Designing a minibinder against LptC

A phenylalanine lies midway along an accessible strand of LptC, a periplasmic protein of the bacterial lipopolysaccharide export system. With nearby leucine, alanine and valine side chains, it forms a hydrophobic patch on which a 91-residue minibinder rests. All complexes here are computed models, and the binding outcomes are predictions rather than measurements.

The target sequence is: MIGNFCYHSSVKKVFWLIIMFFVMGCYYDVEPPVIKVEPKITKNDVLLVAKEFKYMGLDVKTRVKSWELISESSIVYKNDEVHLENIEIKFYKKGKIVSVLKGDRGKLYSKKNSAEILTNVVLENYENNTKILSSRLIWDGNRRLIYNTLEDKTTIISREAVLKGTGLRTTPEVYPLELQNVEAVVQ

The starting binder is: DTFSFLGYPFDFDKLKIGVRDGYLEFKVDDFIFEFENVDGEVTLKVISPFGISEFNFEDNKDVFAFVKKILSEVDEERQAELLEKLRELLQ

Predicted starting complex, target first:
Amino acid sequence: MIGNFCYHSSVKKVFWLIIMFFVMGCYYDVEPPVIKVEPKITKNDVLLVAKEFKYMGLDVKTRVKSWELISESSIVYKNDEVHLENIEIKFYKKGKIVSVLKGDRGKLYSKKNSAEILTNVVLENYENNTKILSSRLIWDGNRRLIYNTLEDKTTIISREAVLKGTGLRTTPEVYPLELQNVEAVVQ
Amino acid sequence: DTFSFLGYPFDFDKLKIGVRDGYLEFKVDDFIFEFENVDGEVTLKVISPFGISEFNFEDNKDVFAFVKKILSEVDEERQAELLEKLRELLQ
């Protein structure tokens, strides 16, 4: 019964999500954020200002397009931070878009093949019609991982359920899916 | 001498420059900076080991400001030549 478990009934989809939700997040420790006062960034620290920005992220091994970021503006600073406004990330698998991540602002870390998306963040997967809502999601292109922290409230909306929790770990395919402090709200 | 961009420090000893109509290119290490003027708008494409960035500028003075910063470690005669070629590109 291989295909039915992966594809079909509302019960099976919810069952998979529930199993993943109880994985302890203790193994995946995000380094504590440095809460120390960072140096003030001034206009003298700005390297480049652009109105439209596009970034094509490459798969580490194959060097083909893995993700594509578009924003309405960008500012590049001397500290290698790229600050972005009105962001859209398309995630690819085998040349096809599997999901789209949007947010109001963020940062690109090109050397780390990663991005941080902030404010009104929405990830939508087209294959399973799942939406993930948060105030912050982090994309790690080297590990192909979408995650946040135990302080980031996250809502997952599917046909079968609305789940709320923190400490999201998933992929652009929204599988596997890990969420902590889960409070399920069945639709 | 420790100028960096997108997380990569530049080594200007290996700077190479290419020029043709509507196109100016800098090659530094594994980075390629391509400036292209299409219908009066300048686009910067940065090809790097990490990915490909594409910047559309609102104002040509921002292009000059960026190029002056990236070329700050290049000797003055070569810098002046490159800025002149950039001015020709931005016409």

Binder residues 52 to 56 form a strand that pairs with target residues 51 to 56, including that phenylalanine, Phe53. The binder's N-terminal loop and first helix touch the surrounding surface. Each candidate is made from and compared with the parent sequence, the best design so far. Replacements are always in the binder, and target residues are labelled as such.

The first candidate combines Phe3Ile and Gly7Glu in the N-terminal loop. Phe3 rests against target Leu47, and the Gly7 backbone hydrogen-bonds to target Asp80 and Lys111. Through these replacements, predicted affinity falls sharply. No reliable bound arrangement emerges. The loop may need glycine's small size or backbone freedom, though either change could be responsible.

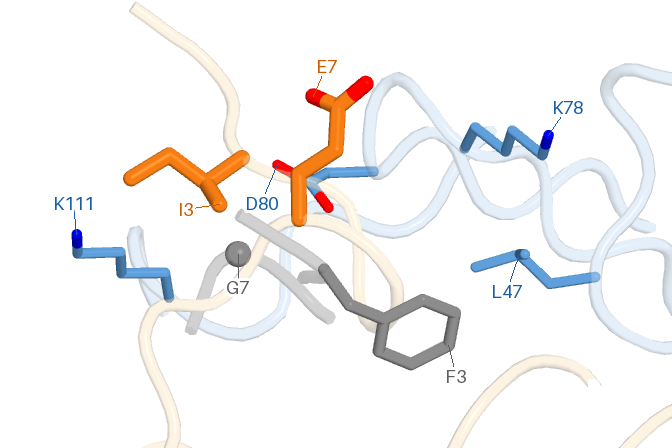
Phe3Ile and Gly7Glu laid onto the parent's pose, with old side chains gray, new ones orange, and target Leu47, Lys78, Asp80 and Lys111 blue. These views use one predicted model apiece and draw its polar contacts as dashes; the discussion ignores those that don't recur across predictions.

Phe55Ser changes a residue of the pairing strand that nestles among target Leu48, Ala50, Phe53 and Val76. It renders the binder less potent in predicted binding. Serine only grazes the target's strand and the binder shifts, bringing Ser53 against target Tyr55. A small polar group probably cannot cover the hydrophobic patch as the ring does.

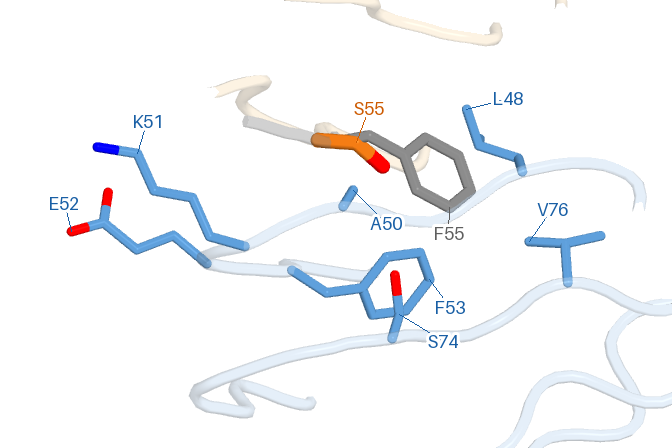
Phe55Ser among target Leu48, Ala50, Phe53 and Val76.

Phe5Ile, Phe50Glu and Ser53Val come together. Phe5 touches target Leu48 and Val76, and Ser53 touches target Phe53. Phe50, in the loop before the pairing strand, lies against target Ser110 and Lys111 and bonds through its backbone to target Tyr55. With these in place, predicted binding is far weaker than for the parent sequence. The binder has no dependable placement, perhaps because two aromatic contacts go at once.

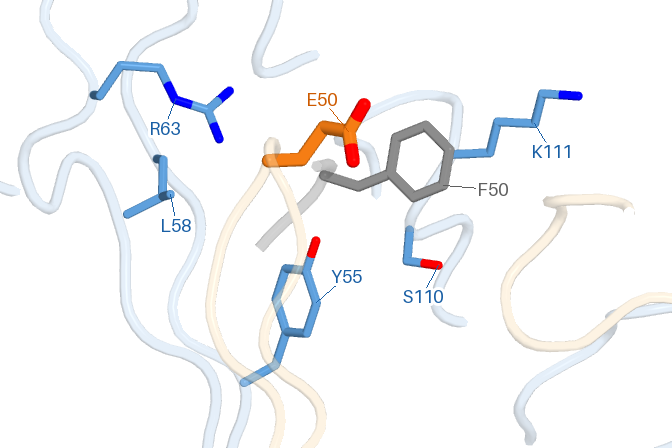
Phe50Glu laid onto the parent's pose, near target Tyr55, Ser110 and Lys111.

Leu6Ala shortens a loop residue whose backbone bonds to target Ser110. With it, the binder is predicted to grip the target worse. The pose shifts, Ala6 meets target Lys78, and Gly7 loses its bond to target Lys111. A larger side chain may help hold this loop in position.

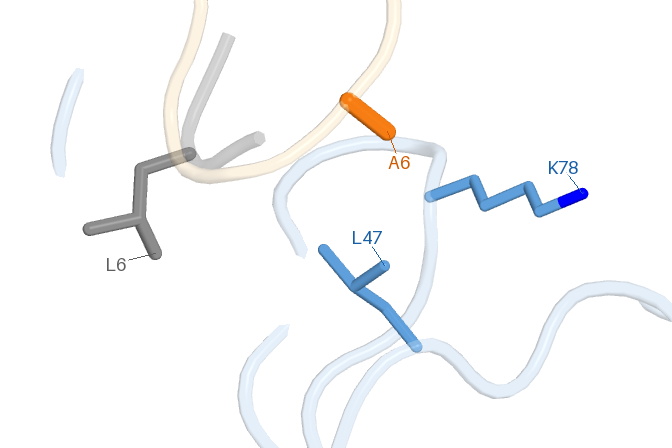
Leu6Ala near target Leu47 and Lys78, with the old binder laid onto the new pose.

The next candidate carries Leu6Glu, Pro49Ala and Phe66Leu. The backbones of Leu6 and Pro49 bond to target Ser110 and Arg63 respectively, while Phe66, on the helix, covers target Leu48. With these applied, binding is expected to be greatly reduced. Ala49 keeps its bond, Glu6 bonds to target Asp80 and Ser110, and Leu66 meets target Leu47. However, the binder shifts, Ser4, Phe5 and Gly7 each lose a contact, and Lys69 approaches the like-charged target Lys78. The new bonds apparently cannot offset these disturbances.

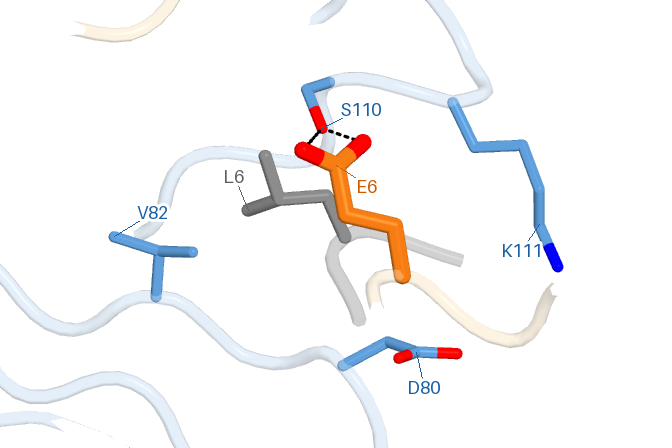
Leu6Glu with target Asp80, Val82, Ser110 and Lys111.

Glu54Asn, Asp62Ser and Phe66Leu follow. Glu54 pairs backbones with target Lys54, while on the helix Asp62 brushes target Val49 and Phe66 covers target Leu48. The binder is modified at all three sites, and its predicted affinity falls. Asn54 preserves the pairing, and Ser62 gains contacts with target Leu48 and Val49. Leu66 hardly reaches the target, though, and Phe3 and Lys69 each lose a contact. The missing ring is a plausible cause, but it is not isolated here.

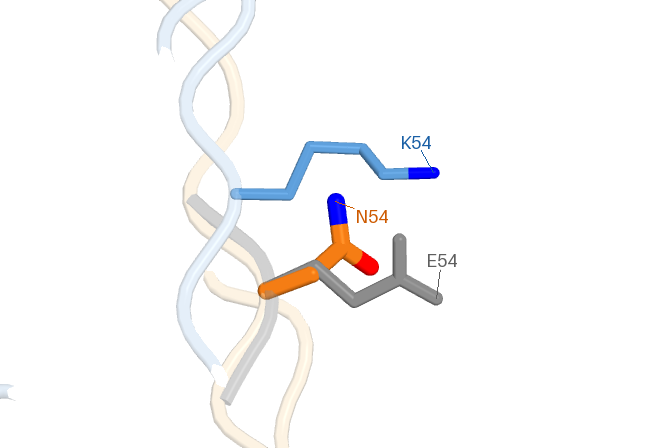
Glu54Asn opposite target Lys54.

Phe66Lys alone puts a charged side chain where the ring meets target Leu48. It renders the binder less potent in the prediction. Lys66 only skims target Leu47, and although Leu6 gains target Val76, Phe3, Phe5 and Phe50 each lose a contact. Lysine is probably a poor partner for the target's leucines.

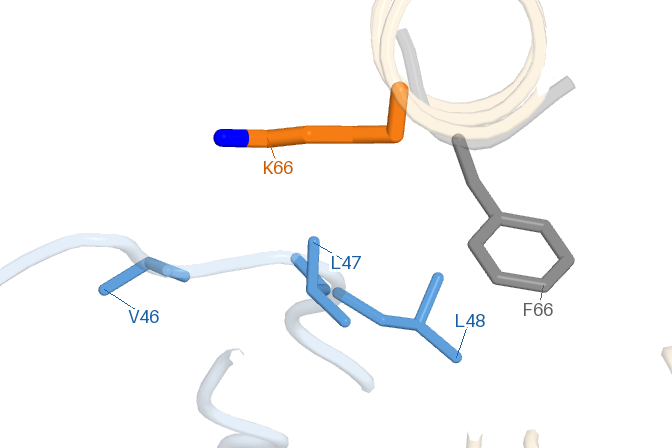
Phe66Lys beside target Val46, Leu47 and Leu48.

Leu6Met alters the loop residue whose backbone bonds to target Ser110. With it in place, predicted binding is stronger than for the parent sequence. Met6 keeps that bond and also reaches target Val82, so a longer, flexible nonpolar chain seems to suit this spot. Leu6Met is carried forward.

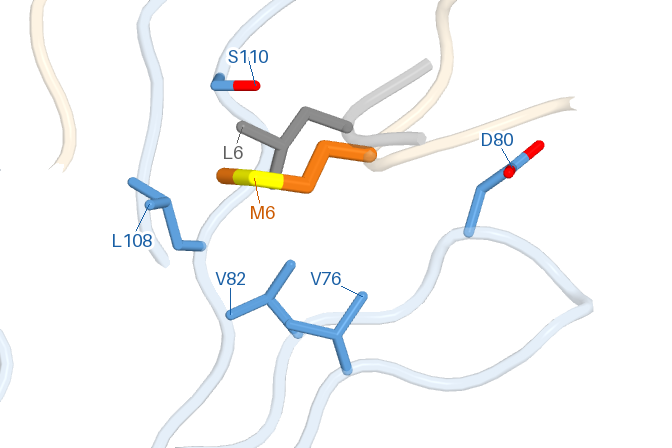
Leu6Met with target Val76, Val82, Leu108 and Ser110.

Phe66Pro replaces the helix's ring over target Leu48. With it, the binder is expected to grip the target worse. Proline scarcely contacts target Leu47 and Leu48. Phe5 takes over from Phe3 on target Leu47, and Asn56 and Lys69 each lose a hydrogen bond. Lost hydrophobic coverage again fits, and proline may also distort the helix.

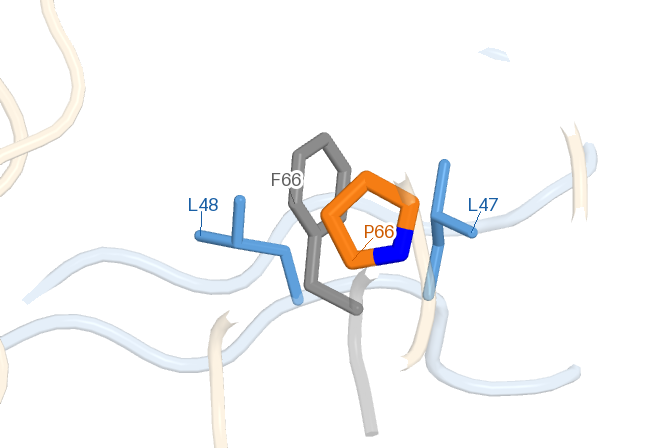
Phe66Pro beside target Leu47 and Leu48.

Phe50Tyr is paired with Asn56Thr. Phe50 bonds through its backbone to target Tyr55 and leans on target Lys111. Asn56 pairs with and lies against target Lys51 and Glu52, its side chain also bonding to the latter. With both applied, binding is predicted to be enhanced. Thr56 keeps the pairing and packing without the side-chain bond, Tyr50 makes only glancing contact, and Met6 gains target Val76. Threonine's preference for strands may help, but neither replacement can be credited alone. Both join the parent sequence.

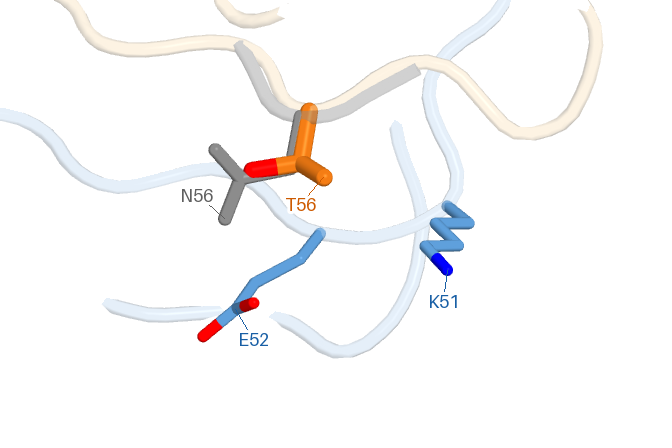
Asn56Thr opposite target Lys51 and Glu52.

Ile52Leu, Phe57Ala and Lys69Gly span the interface. Ile52 pairs with and rests on target Met56, Phe57 touches target Leu48 from just beyond the strand, and Lys69 reaches from the helix to target Val46 and Leu47. Through these replacements, computed affinity falls. Leu52 keeps its contacts, but Ala57 makes little contact and Gly69 none that lasts. Phe5 also leaves target Leu48. Stripping side chains from around the target's leucines is the likely cost.

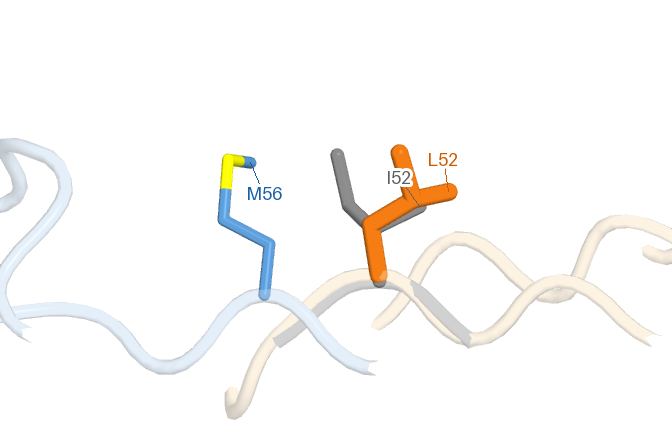
Ile52Leu against target Met56.

Gly7Glu, Ile52Met and Thr56Asn change three residues that bond through their backbones: Gly7 to target Asp80 and Lys111, Ile52 to target Met56, and Thr56 to target Lys51 and Glu52. They render the binder far less potent in predicted binding. No trustworthy pose results. Since Asn56 allows docking in earlier designs and the other Gly7Glu candidate also lacks a reliable pose, suspicion falls on position 7.

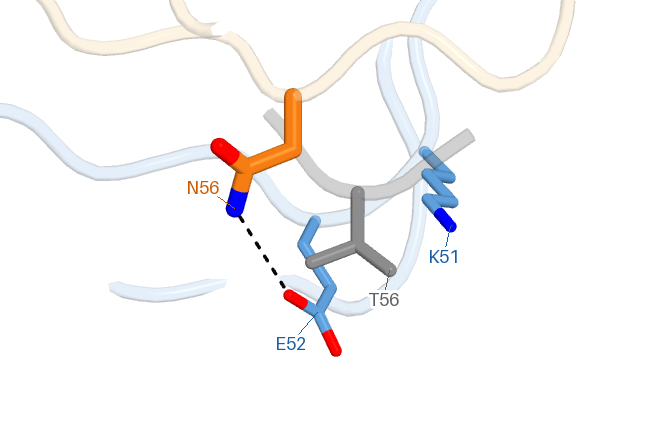
Thr56Asn opposite target Lys51 and Glu52.

Met6His comes with Ile52Phe. Met6 touches target Val76 and Val82 and bonds to target Ser110, while Ile52 rests on target Met56. With these in place, modelled binding is much weaker than for the parent sequence. Phe52 keeps its contacts and adds target Leu58. His6 engages target Ser110 but leaves both valines, and Ser4 and Gly7 each lose a hydrogen bond. A polar ring may unsettle the loop, although Phe52 could contribute.

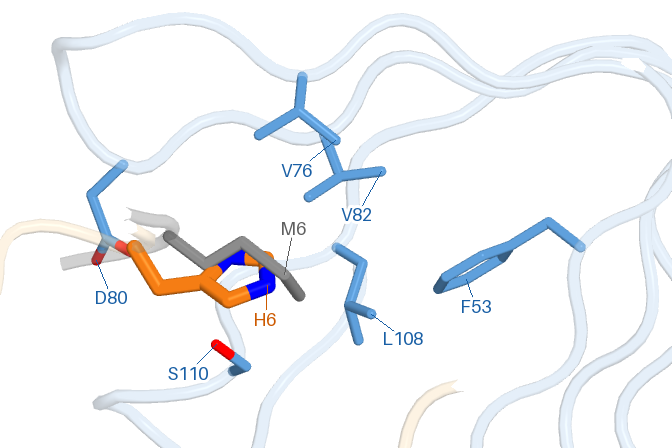
Met6His with target Val76, Asp80, Val82 and Ser110.

Tyr8His changes a loop residue that touches and hydrogen-bonds to target Ser110 and Lys111. With it, the binder is predicted to grip the target about the same. His8 makes no lasting contact, but Tyr50 settles against those same residues, which may compensate. The parent sequence keeps Tyr8.

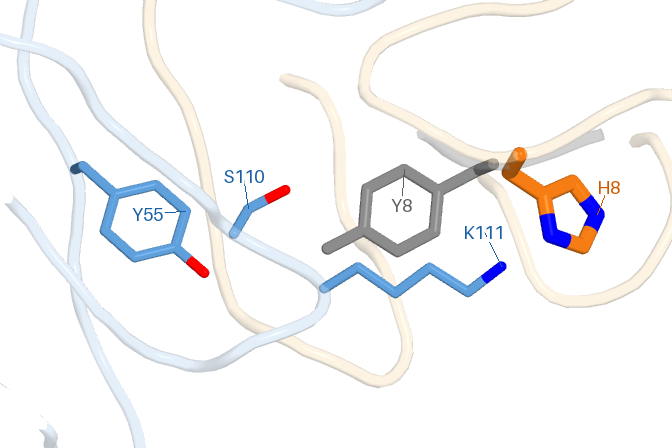
Tyr8His near target Tyr55, Ser110 and Lys111.

Phe5Asp and Met6His replace neighbours that between them cover target Leu48, Val76 and Val82. With both applied, binding is expected to be greatly reduced. Neither new residue holds on to the target, and the binder adopts a different pose. Polar side chains, especially a charged aspartate, are probably costly to bury on this surface.

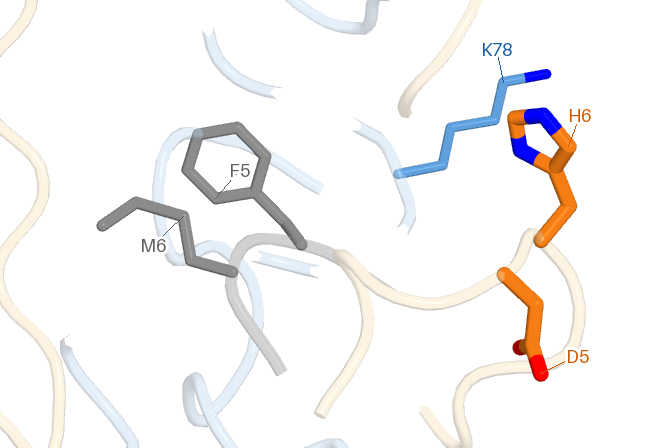
Phe5Asp and Met6His with target Lys78, the old binder laid onto the new pose.

Gly7Lys, Glu54Asp and Thr56Arg form the next candidate. Gly7 bonds to target Asp80 and Lys111, Glu54 pairs with target Lys54, and Thr56 with target Lys51 and Glu52. The binder is modified in both loop and strand, and its predicted affinity falls steeply. The pairing survives, and Arg56 adds a salt bridge to target Glu52. Yet the pose shifts, Lys7 has no stable contact, and Phe3, Phe5 and Met6 each lose a hydrophobic partner. This again suggests that the loop needs glycine.

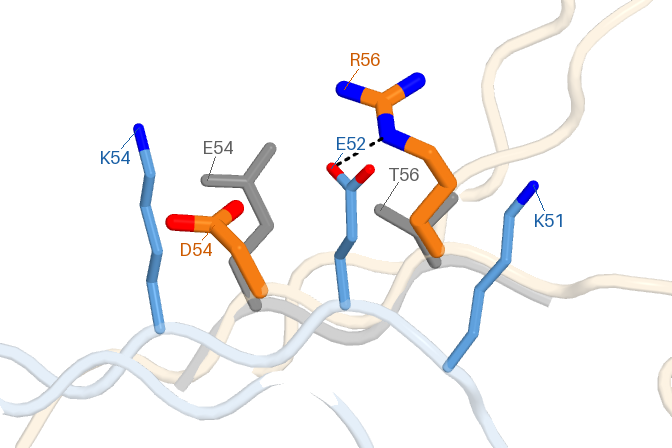
Thr56Arg and Glu54Asp opposite target Lys51, Glu52 and Lys54.

Tyr50Ile replaces a ring that only brushes target Tyr55, Leu58 and Ser110. It renders the binder neither more nor less potent in the prediction. Ile50 makes a backbone bond to target Leu58, and an aromatic ring seems dispensable here. Tyr50 stays.

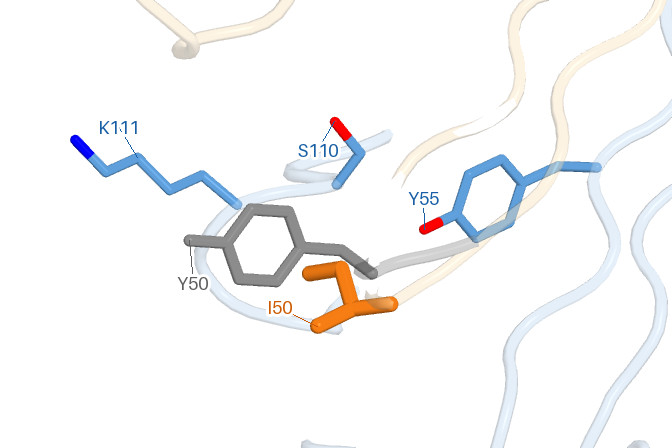
Tyr50Ile near target Tyr55, Ser110 and Lys111.

Val19Ala, Lys69Gln and Ile70Met arrive together. Val19, in the first strand, and Ile70, in the helix, have no persistent target contact, while Lys69 bonds to the backbone of target Val46 and touches target Leu47. With these in place, predicted binding is stronger than for the parent sequence. Gln69 lies against target Leu47 and bonds to its backbone and to target Lys78. Phe5 and Phe66 also gain target Leu47, though Met6 and Tyr8 each lose a contact. A neutral amide may suit the nearby target lysine better than a positive charge does, but Ala19 and Met70 could act indirectly. All three are kept.

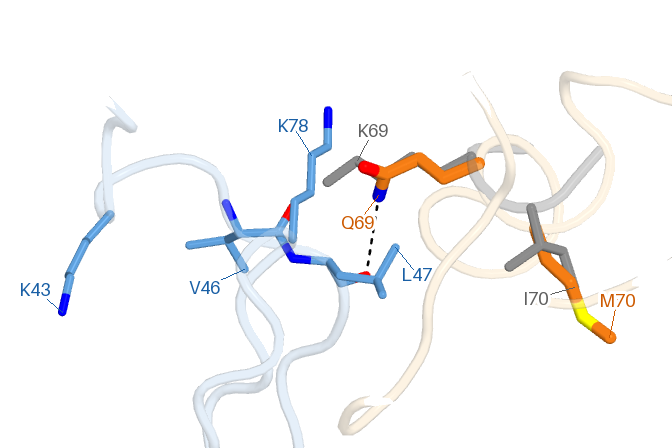
Lys69Gln and Ile70Met near target Val46, Leu47 and Lys78.

The best design overall carries Leu6Met, Val19Ala, Phe50Tyr, Asn56Thr, Lys69Gln and Ile70Met. Its interface is modelled with confidence, and it is predicted to bind far better than the starting binder.

Its sequence is: DTFSFMGYPFDFDKLKIGARDGYLEFKVDDFIFEFENVDGEVTLKVISPYGISEFTFEDNKDVFAFVKQMLSEVDEERQAELLEKLRELLQ

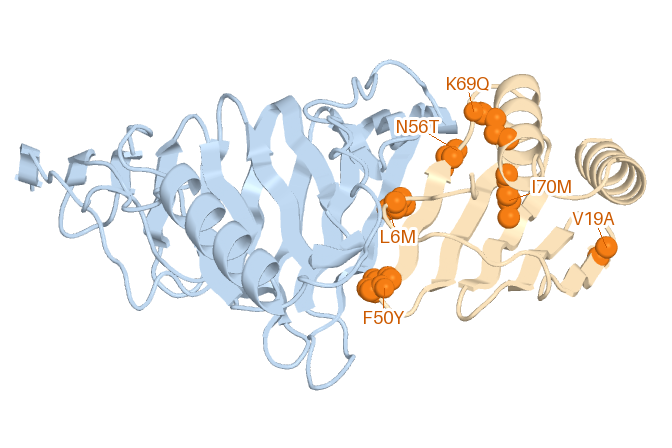
The final complex, with the target pale blue, the binder pale orange, and side chains that differ from the start as orange spheres.

The predictions favor a binder that pairs residues 52 to 56 with the target's strand and covers the adjoining hydrophobic surface. Phenylalanines at binder positions 55 and 66 have the clearest support, while the case for Phe3, Phe5 and Phe57 rests on combined replacements. The N-terminal loop does best with a long nonpolar methionine at 6 and, apparently, glycine at 7. Threonine at 56 and glutamine at 69 belong to favored combinations, and positions 8 and 50 tolerate some change. The models argue against small or charged replacements for the rings facing target Leu47, Leu48 and Phe53, against proline at 66, and against polar residues at 5 and 6. An added hydrogen bond or salt bridge is not expected to rescue a design that loses this packing.